# Side-chain changes at the interface of a minibinder with Gar1

The target was the H/ACA RNA-protein complex component Gar1 from the Asgard group, possibly a single domain of it: MERERIKKLGAVEYFTDLGHAIVHDPPKLPKIGSNVVTERMEHIGKIADIFGPVKSPYVSIRIKPQYKETIEVDTTLYVIDRKPPNVRQRKKSYSHKYSKAIKK

The starting design was a 94-residue minibinder: QEREIIEINGKEYYSASEEELLELLKNSKLYRAYEEIKKDYGNEKLSDSALLTIIYTAAFEYMEHQRKNNKGVLRFEEIDIDEFLEAVKEELEQ

Folding the sequences together gives this model.
Amino acid sequence: MERERIKKLGAVEYFTDLGHAIVHDPPKLPKIGSNVVTERMEHIGKIADIFGPVKSPYVSIRIKPQYKETIEVDTTLYVIDRKPPNVRQRKKSYSHKYSKAIKK
Amino acid sequence: QEREIIEINGKEYYSASEEELLELLKNSKLYRAYEEIKKDYGNEKLSDSALLTIIYTAAFEYMEHQRKNNKGVLRFEEIDIDEFLEAVKEELEQ
């Protein structure tokens, strides 16, 4: 039932002085602000910036403080492209736990 | 989100956010290199965003070259600043 797409970003090649991870030349350009995960689906941070040659750009990832000691060079990262459920603030049958999700 | 594209010496670059690039630079020895390049090349032709973009691109290319030669440079702290400055100036003067 997930509406998320998981796209490979690439292996961490470098770290900046502030601890942002850098991935070079991903297969597909991610959106800034997208959630970044490991192979184990650990949400380690977000896409912070994209810069450099258009044909081989660099992608910067801001890593959450609790993961700064565990993410290292050659760690493979992925981006979650979450689609909003904007077409559905509607209700299905009462037999679902629907109302609990909508009661936000 | 659409990123600004800038052209430098016939090549197209995604221009990084000035705010984030400046924050990253302030805590590294690359900030001194940025200030020196800005004195000589930060004229009306090169915006601060373009200059920052070139400096970061050059830094990662420098580290990639060092890694390729088994030198193991994986952090900005380990960059030879004088060598780096020469490489950036050569790139800008093409």

The site comprised target strands carrying Tyr14, His20, Ile22, Asp49, Phe51 and Tyr58, and the loops around Leu18 and Gly52 to Val54. Binder strand 2 paired with the backbone of the latter loop, helix 1 lay near target Leu18 and Asp49, and helix 3 covered the target's aromatic residues.

All structures and outcomes described here were computed rather than measured. Each trial was built on and compared with the parent, the best design up to that point, which was initially the starting design.

## The helix 3 face and the strand pairing

In trial 1, predicted affinity for the Thr57Leu variant went down. The threonine in helix 3 had rested on target Pro53, whereas leucine met target Phe51 and Gly52. The binder shifted, gaining a salt bridge and a backbone hydrogen bond elsewhere but separating its Phe60 from target Tyr14. The larger side chain may not have fitted the original arrangement.

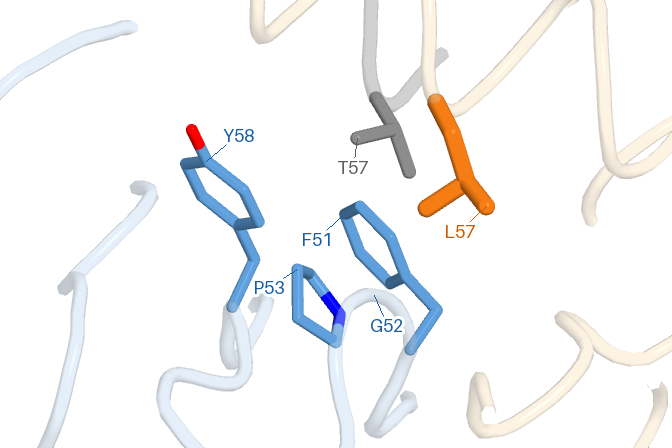
Thr57Leu is shown with the old side chain in gray, the new one in orange, and target Phe51, Gly52, Pro53 and Tyr58 in blue. Each close-up shows one of several predicted models, with close polar atoms joined by dashes; the text goes by what most predictions agree on, which may be fewer bonds.

With Glu64Phe in trial 2, the modelled complex was about as stable as before, and the parent was kept. Phenylalanine packed against target Glu13, removing a like-charge pairing, but the hydrogen bond from this position's backbone to target Tyr14 disappeared. Gains and losses may have cancelled.

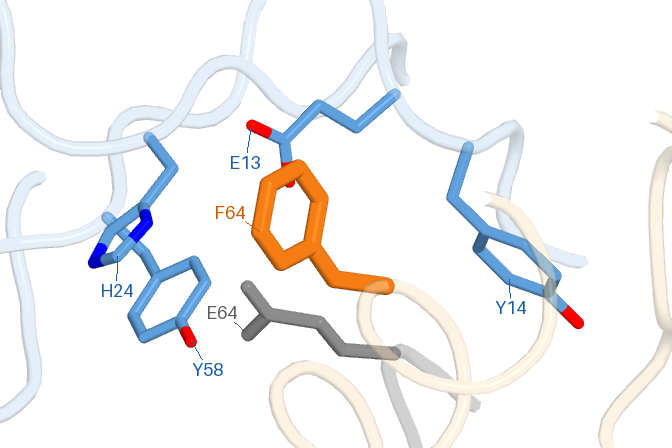
Glu64Phe is shown with target Glu13, Tyr14, His24 and Tyr58.

Adding Tyr14Ile + Ser17Trp in trial 3 was predicted to make binding much weaker. Both binder positions kept their backbone hydrogen bonds, to target Gly52 and Asp49 respectively. Isoleucine reached target Tyr94 but lacked the tyrosine's contacts with target Leu29 and Pro57. Losing the broad ring plausibly mattered, although the tryptophan's effect could not be separated.

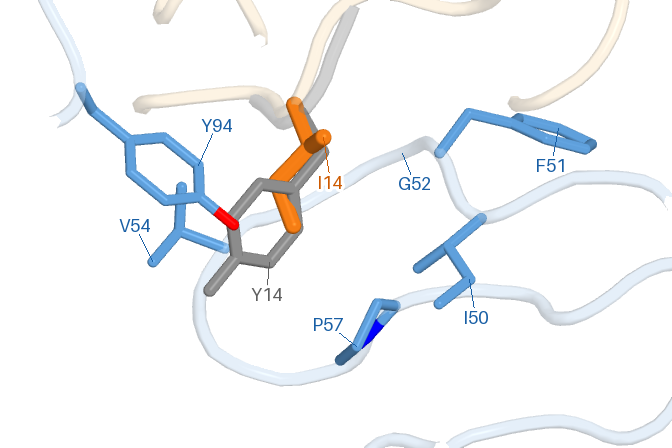
Tyr14Ile is shown near target Ile50, Phe51, Val54 and Pro57, with the parent overlaid on the new pose.

In silico, the affinity of the Glu12Ile variant in trial 4 declined sharply relative to the parent. The glutamate in strand 2 had lain against target Val54 and paired with its backbone. The variant could not be placed reliably on the target, and since isoleucine generally suits strands, the cause remained unclear.

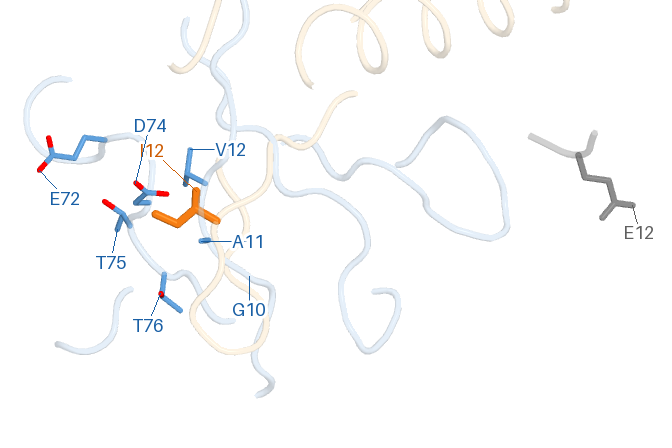
Glu12Ile is overlaid on the parent's pose, with target Gly10, Ala11, Val12 and Asp74 among the residues drawn.

For Ile5Glu + Ser28Thr in trial 5, the model expected binding to fall. Binder Ile5 in strand 1 had packed against target Val54, which glutamate only grazed, while position 28 stayed at the fringe of target Asp17. Replacing a hydrophobic contact with a charge seemed the likelier cause, though neither change was tested alone.

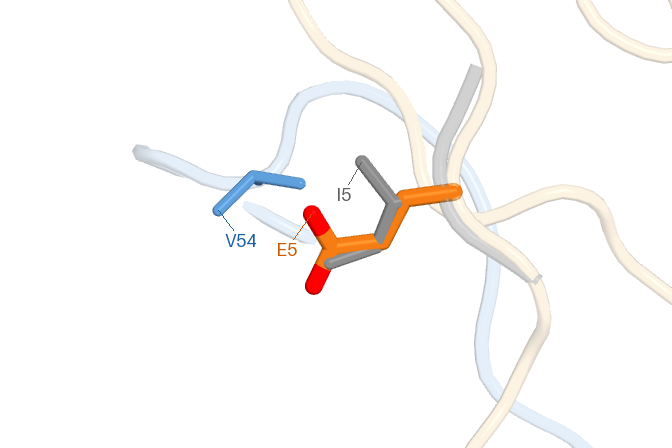
Ile5Glu is shown beside target Val54, with the parent overlaid on the new pose.

## Loops and helices over the target strands

Predicted binding was severely impaired by Ser15Asp + Phe76Asn in trial 6. Binder position 15 lost a marginal contact with target Ile50, position 76 gained one with target Asp17, and the binder moved. Such faint loop contacts did not explain so large a loss.

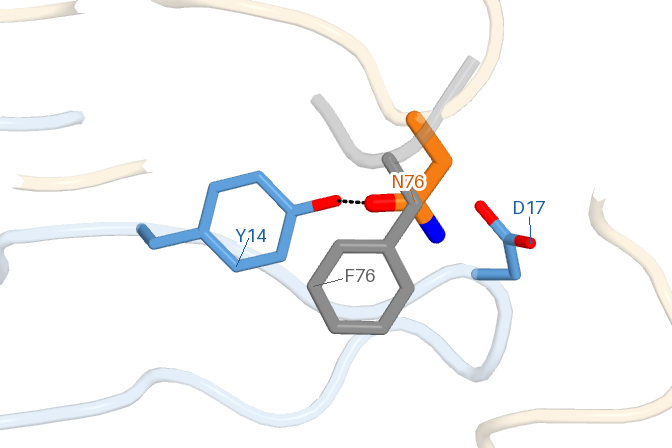
Phe76Asn is shown near target Tyr14 and Asp17, with the parent overlaid on the new pose.

In trial 7, predicted affinity for Glu20Asp + Thr53Asp dropped steeply. Binder Glu20 had hydrogen-bonded to target His20 while sitting close to the like charge of target Asp49, and binder Thr53 had brushed target Gly52. No dependable complex emerged. Either aspartate might have been costly to bury beside an already acidic surface.

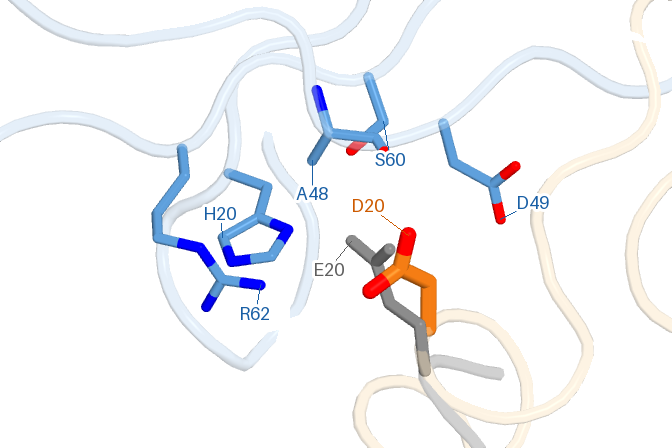
Glu20Asp is overlaid on the parent's pose near target His20, Asp49 and Arg62.

Once the binder acquired Phe60Ile + Glu64Asp in trial 8, the computed complex was less stable. Isoleucine touched the same target residues as the phenylalanine (Tyr14, Ile22, Phe51 and Tyr58), and aspartate kept a negative charge beside target Glu13. A smaller side chain may have filled this aromatic patch less well, but the two effects were not separated.

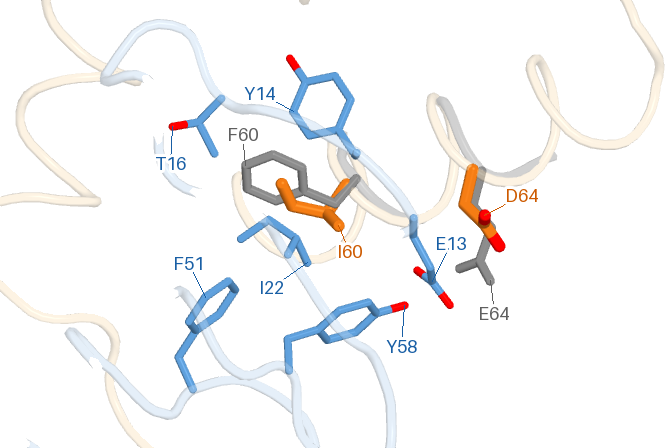
Phe60Ile + Glu64Asp is shown with target Glu13, Tyr14, Ile22, Phe51 and Tyr58, the parent overlaid on the new pose.

Introducing Glu20Arg in trial 9 was expected to weaken binding. Arginine turned the like-charge pairing with target Asp49 into a salt bridge, but approached the positive target Arg62. The binder shifted, so that its Ala16 left target Phe51 and its Ser17 lost the backbone hydrogen bond to target Asp49. Charge complementarity apparently did not repay the cost of accommodating a long side chain.

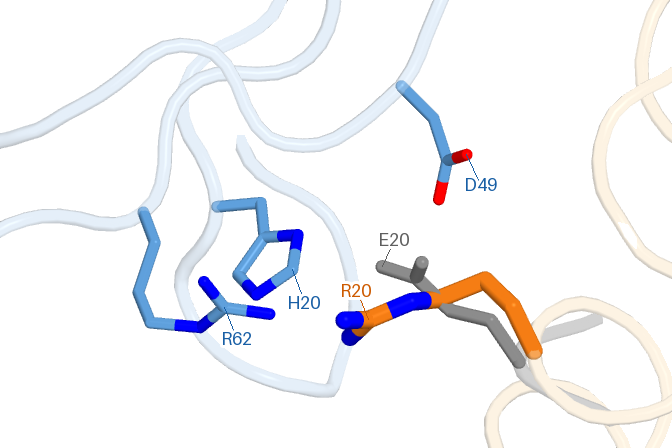
Glu20Arg is shown near target His20, Asp49 and Arg62, with the parent overlaid on the new pose.

In trial 10, the computed affinity of Ser17Asp + Lys29Glu fell below the parent's. Binder position 17 kept its backbone hydrogen bond to target Asp49, and position 29 had no lasting contact in either form. Added negative charge near that target aspartate may have hurt, but the contacts showed no clear cause.

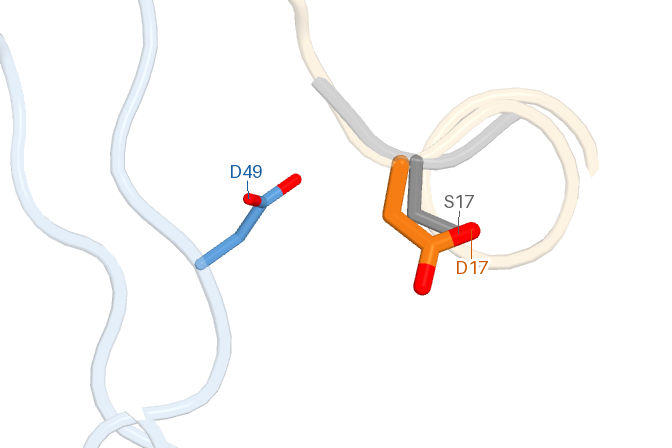
Ser17Asp is shown beside target Asp49.

## Around the target's Pro53 and Leu18 loops

For Tyr14Ala in trial 11, the model expected a large fall in binding. The binder's tyrosine had paired with the backbone of target Gly52 and nestled among target Leu29, Ile50, Phe51, Val54 and Pro57. The alanine variant had no reliable placement. Consistent with trial 3, this suggested that the hydrophobic surface needed a large side chain.

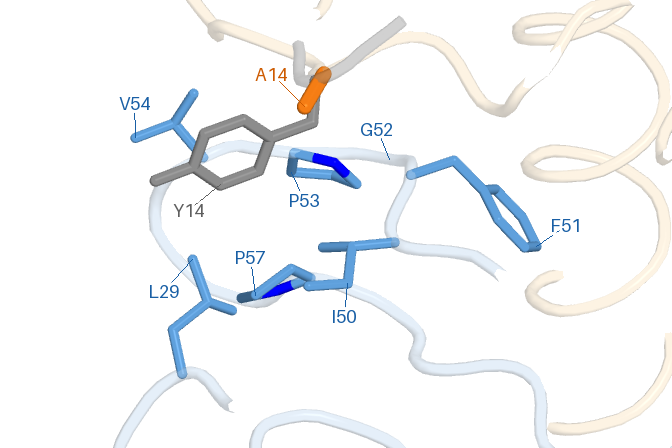
Tyr14Ala is overlaid on the parent's pose among target Leu29, Ile50, Phe51, Val54 and Pro57.

In modelled binding, the Tyr13Leu variant of trial 12 was greatly impaired. Binder Tyr13 had covered target Gly52 and Pro53, and with leucine the binding geometry became uncertain. Flat aromatic rings stack well on proline and on the exposed backbone of glycine, which a branched side chain probably could not reproduce.

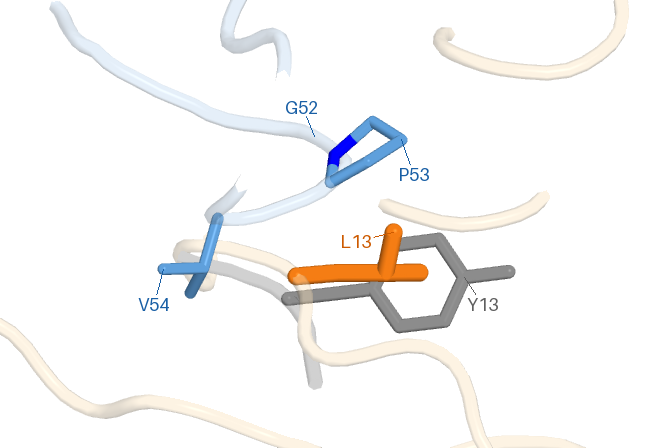
Tyr13Leu is overlaid on the parent's pose beside target Gly52, Pro53 and Val54.

Predicted affinity for Asn27Leu went down in trial 13. The loop asparagine had lightly touched target Asp17 and Leu18, whereas leucine made no persistent contact. Binder Glu23 also lost its packing against target Leu18, so the effect may have been indirect.

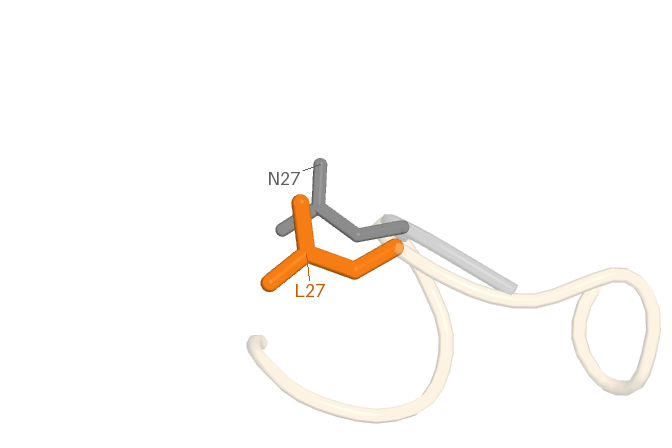
Asn27Leu is shown with the parent overlaid on the new pose and no target residue near enough to draw.

With Thr57Tyr in trial 14, the complex was predicted to be far less stable. Threonine had sat against target Pro53, and the tyrosine variant yielded no trustworthy pose. Together with the leucine of trial 1, this pointed to limited room under this part of helix 3.

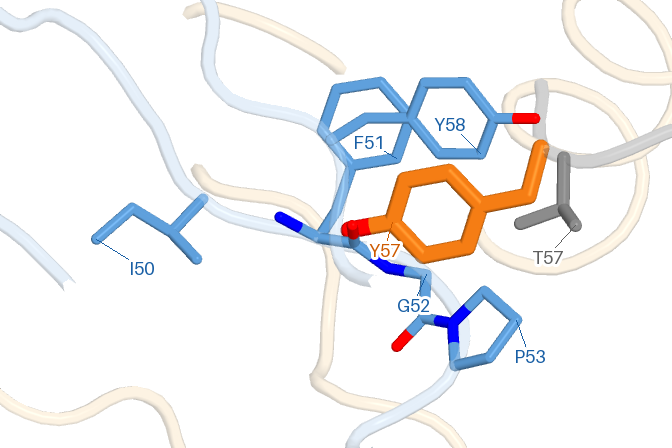
Thr57Tyr is overlaid on the parent's pose near target Phe51, Gly52, Pro53 and Tyr58.

Adding Glu61Leu + Phe76Arg in trial 15 was expected to make binding weaker. Binder position 61 only skimmed target Tyr58 before and after, and position 76 held no stable contact in either design. The contacts left the decline unexplained.

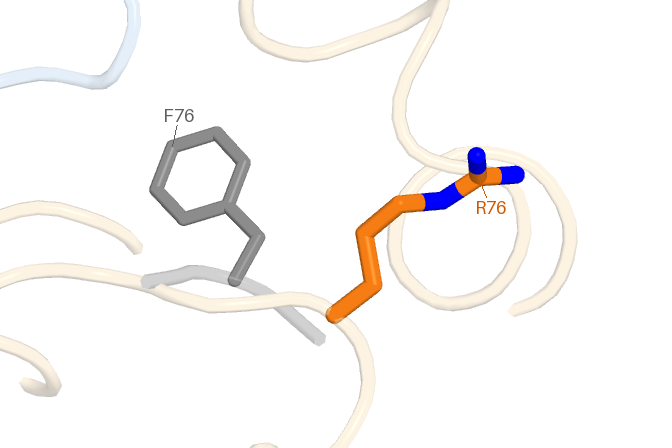
Phe76Arg is shown with the parent overlaid on the new pose and no target residue within drawing range.

## Helix 1 and the interface rim

In silico, the affinity of the Glu20Thr variant in trial 16 improved over the parent. Threonine gave up the hydrogen bond to target His20, but formed one with target Asp49 and packed against target Phe51. Binder Glu23 also gained hydrogen bonds to target Thr16 and the backbone of target Leu18. A short, neutral side chain probably relieved the repulsion that aspartate would retain, without the bulk of arginine. This variant became the parent.

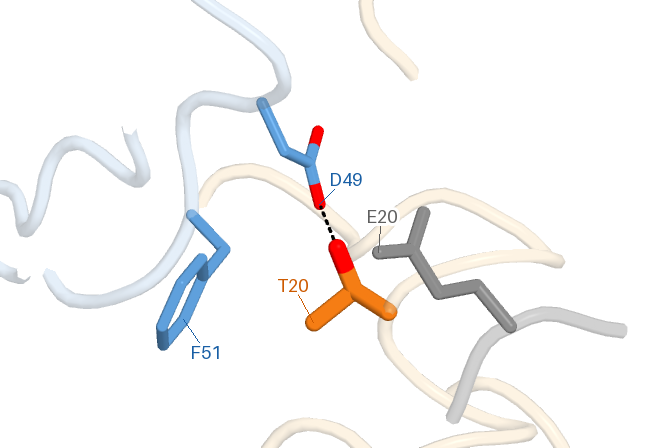
Glu20Thr is shown with target Asp49 and Phe51.

For Asn9Leu in trial 17, the model expected binding to fall far below that of the new parent. Binder Asn9 had made no sustained target contact, yet the variant could not be positioned with confidence. Asparagine often supports tight turns, so the loop leading into strand 2 may have been disturbed, but the contacts offered no explanation.

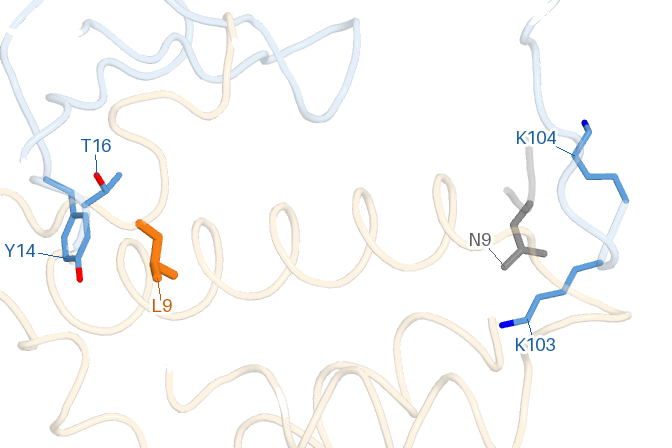
Asn9Leu is overlaid on the parent's pose, with target Tyr14, Thr16, Lys103 and Lys104 drawn.

In trial 18, Arg3Lys + Glu61Met improved predicted binding. Binder Arg3 had leaned on target Ile50, whereas lysine hydrogen-bonded to that residue's backbone, formed a salt bridge with target Asp49 and packed against target Ile32. Methionine settled onto target Pro53 and Tyr58, which glutamate had scarcely reached, and binder Thr57 also gained contact with that tyrosine. Better charge pairing, added hydrophobic packing or both could have been responsible, and the two changes were kept.

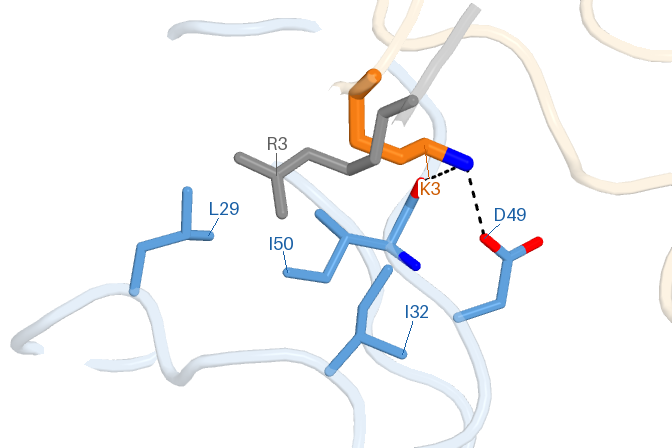
Arg3Lys is shown with target Leu29, Ile32, Asp49 and Ile50.

## The interface as a whole

The best design carried Arg3Lys + Glu20Thr + Glu61Met and was predicted to bind far better than the starting design: QEKEIIEINGKEYYSASEETLLELLKNSKLYRAYEEIKKDYGNEKLSDSALLTIIYTAAFMYMEHQRKNNKGVLRFEEIDIDEFLEAVKEELEQ

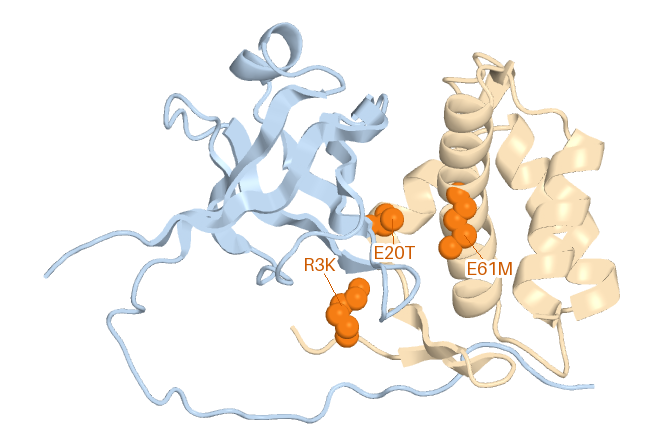
The final complex is shown with the target in pale blue, the binder in pale orange and the side chains of Arg3Lys + Glu20Thr + Glu61Met as orange spheres.

The predictions favored a binder strand, residues 12 to 14, paired with target Gly52 and Val54. It did best with aromatic side chains at 13, over target Pro53, and at 14, on the hydrophobic surface between target Leu29 and Pro57. In helix 3, a small residue was preferred at 57. Paired changes suggested, less firmly, an aromatic at 60, a flexible hydrophobic residue at 61 and a hydrophobic one at 5 in strand 1.

Around target Asp49, the predictions favored a compact, neutral hydrogen-bond donor at binder position 20, and possibly lysine at 3. They disfavored acidic residues near that aspartate, arginine at 20, bulk at 57 and loss of either strand tyrosine. They also argued against aliphatic replacements for binder Asn9, Glu12 and Asn27, whose value was not evident from their side-chain contacts alone.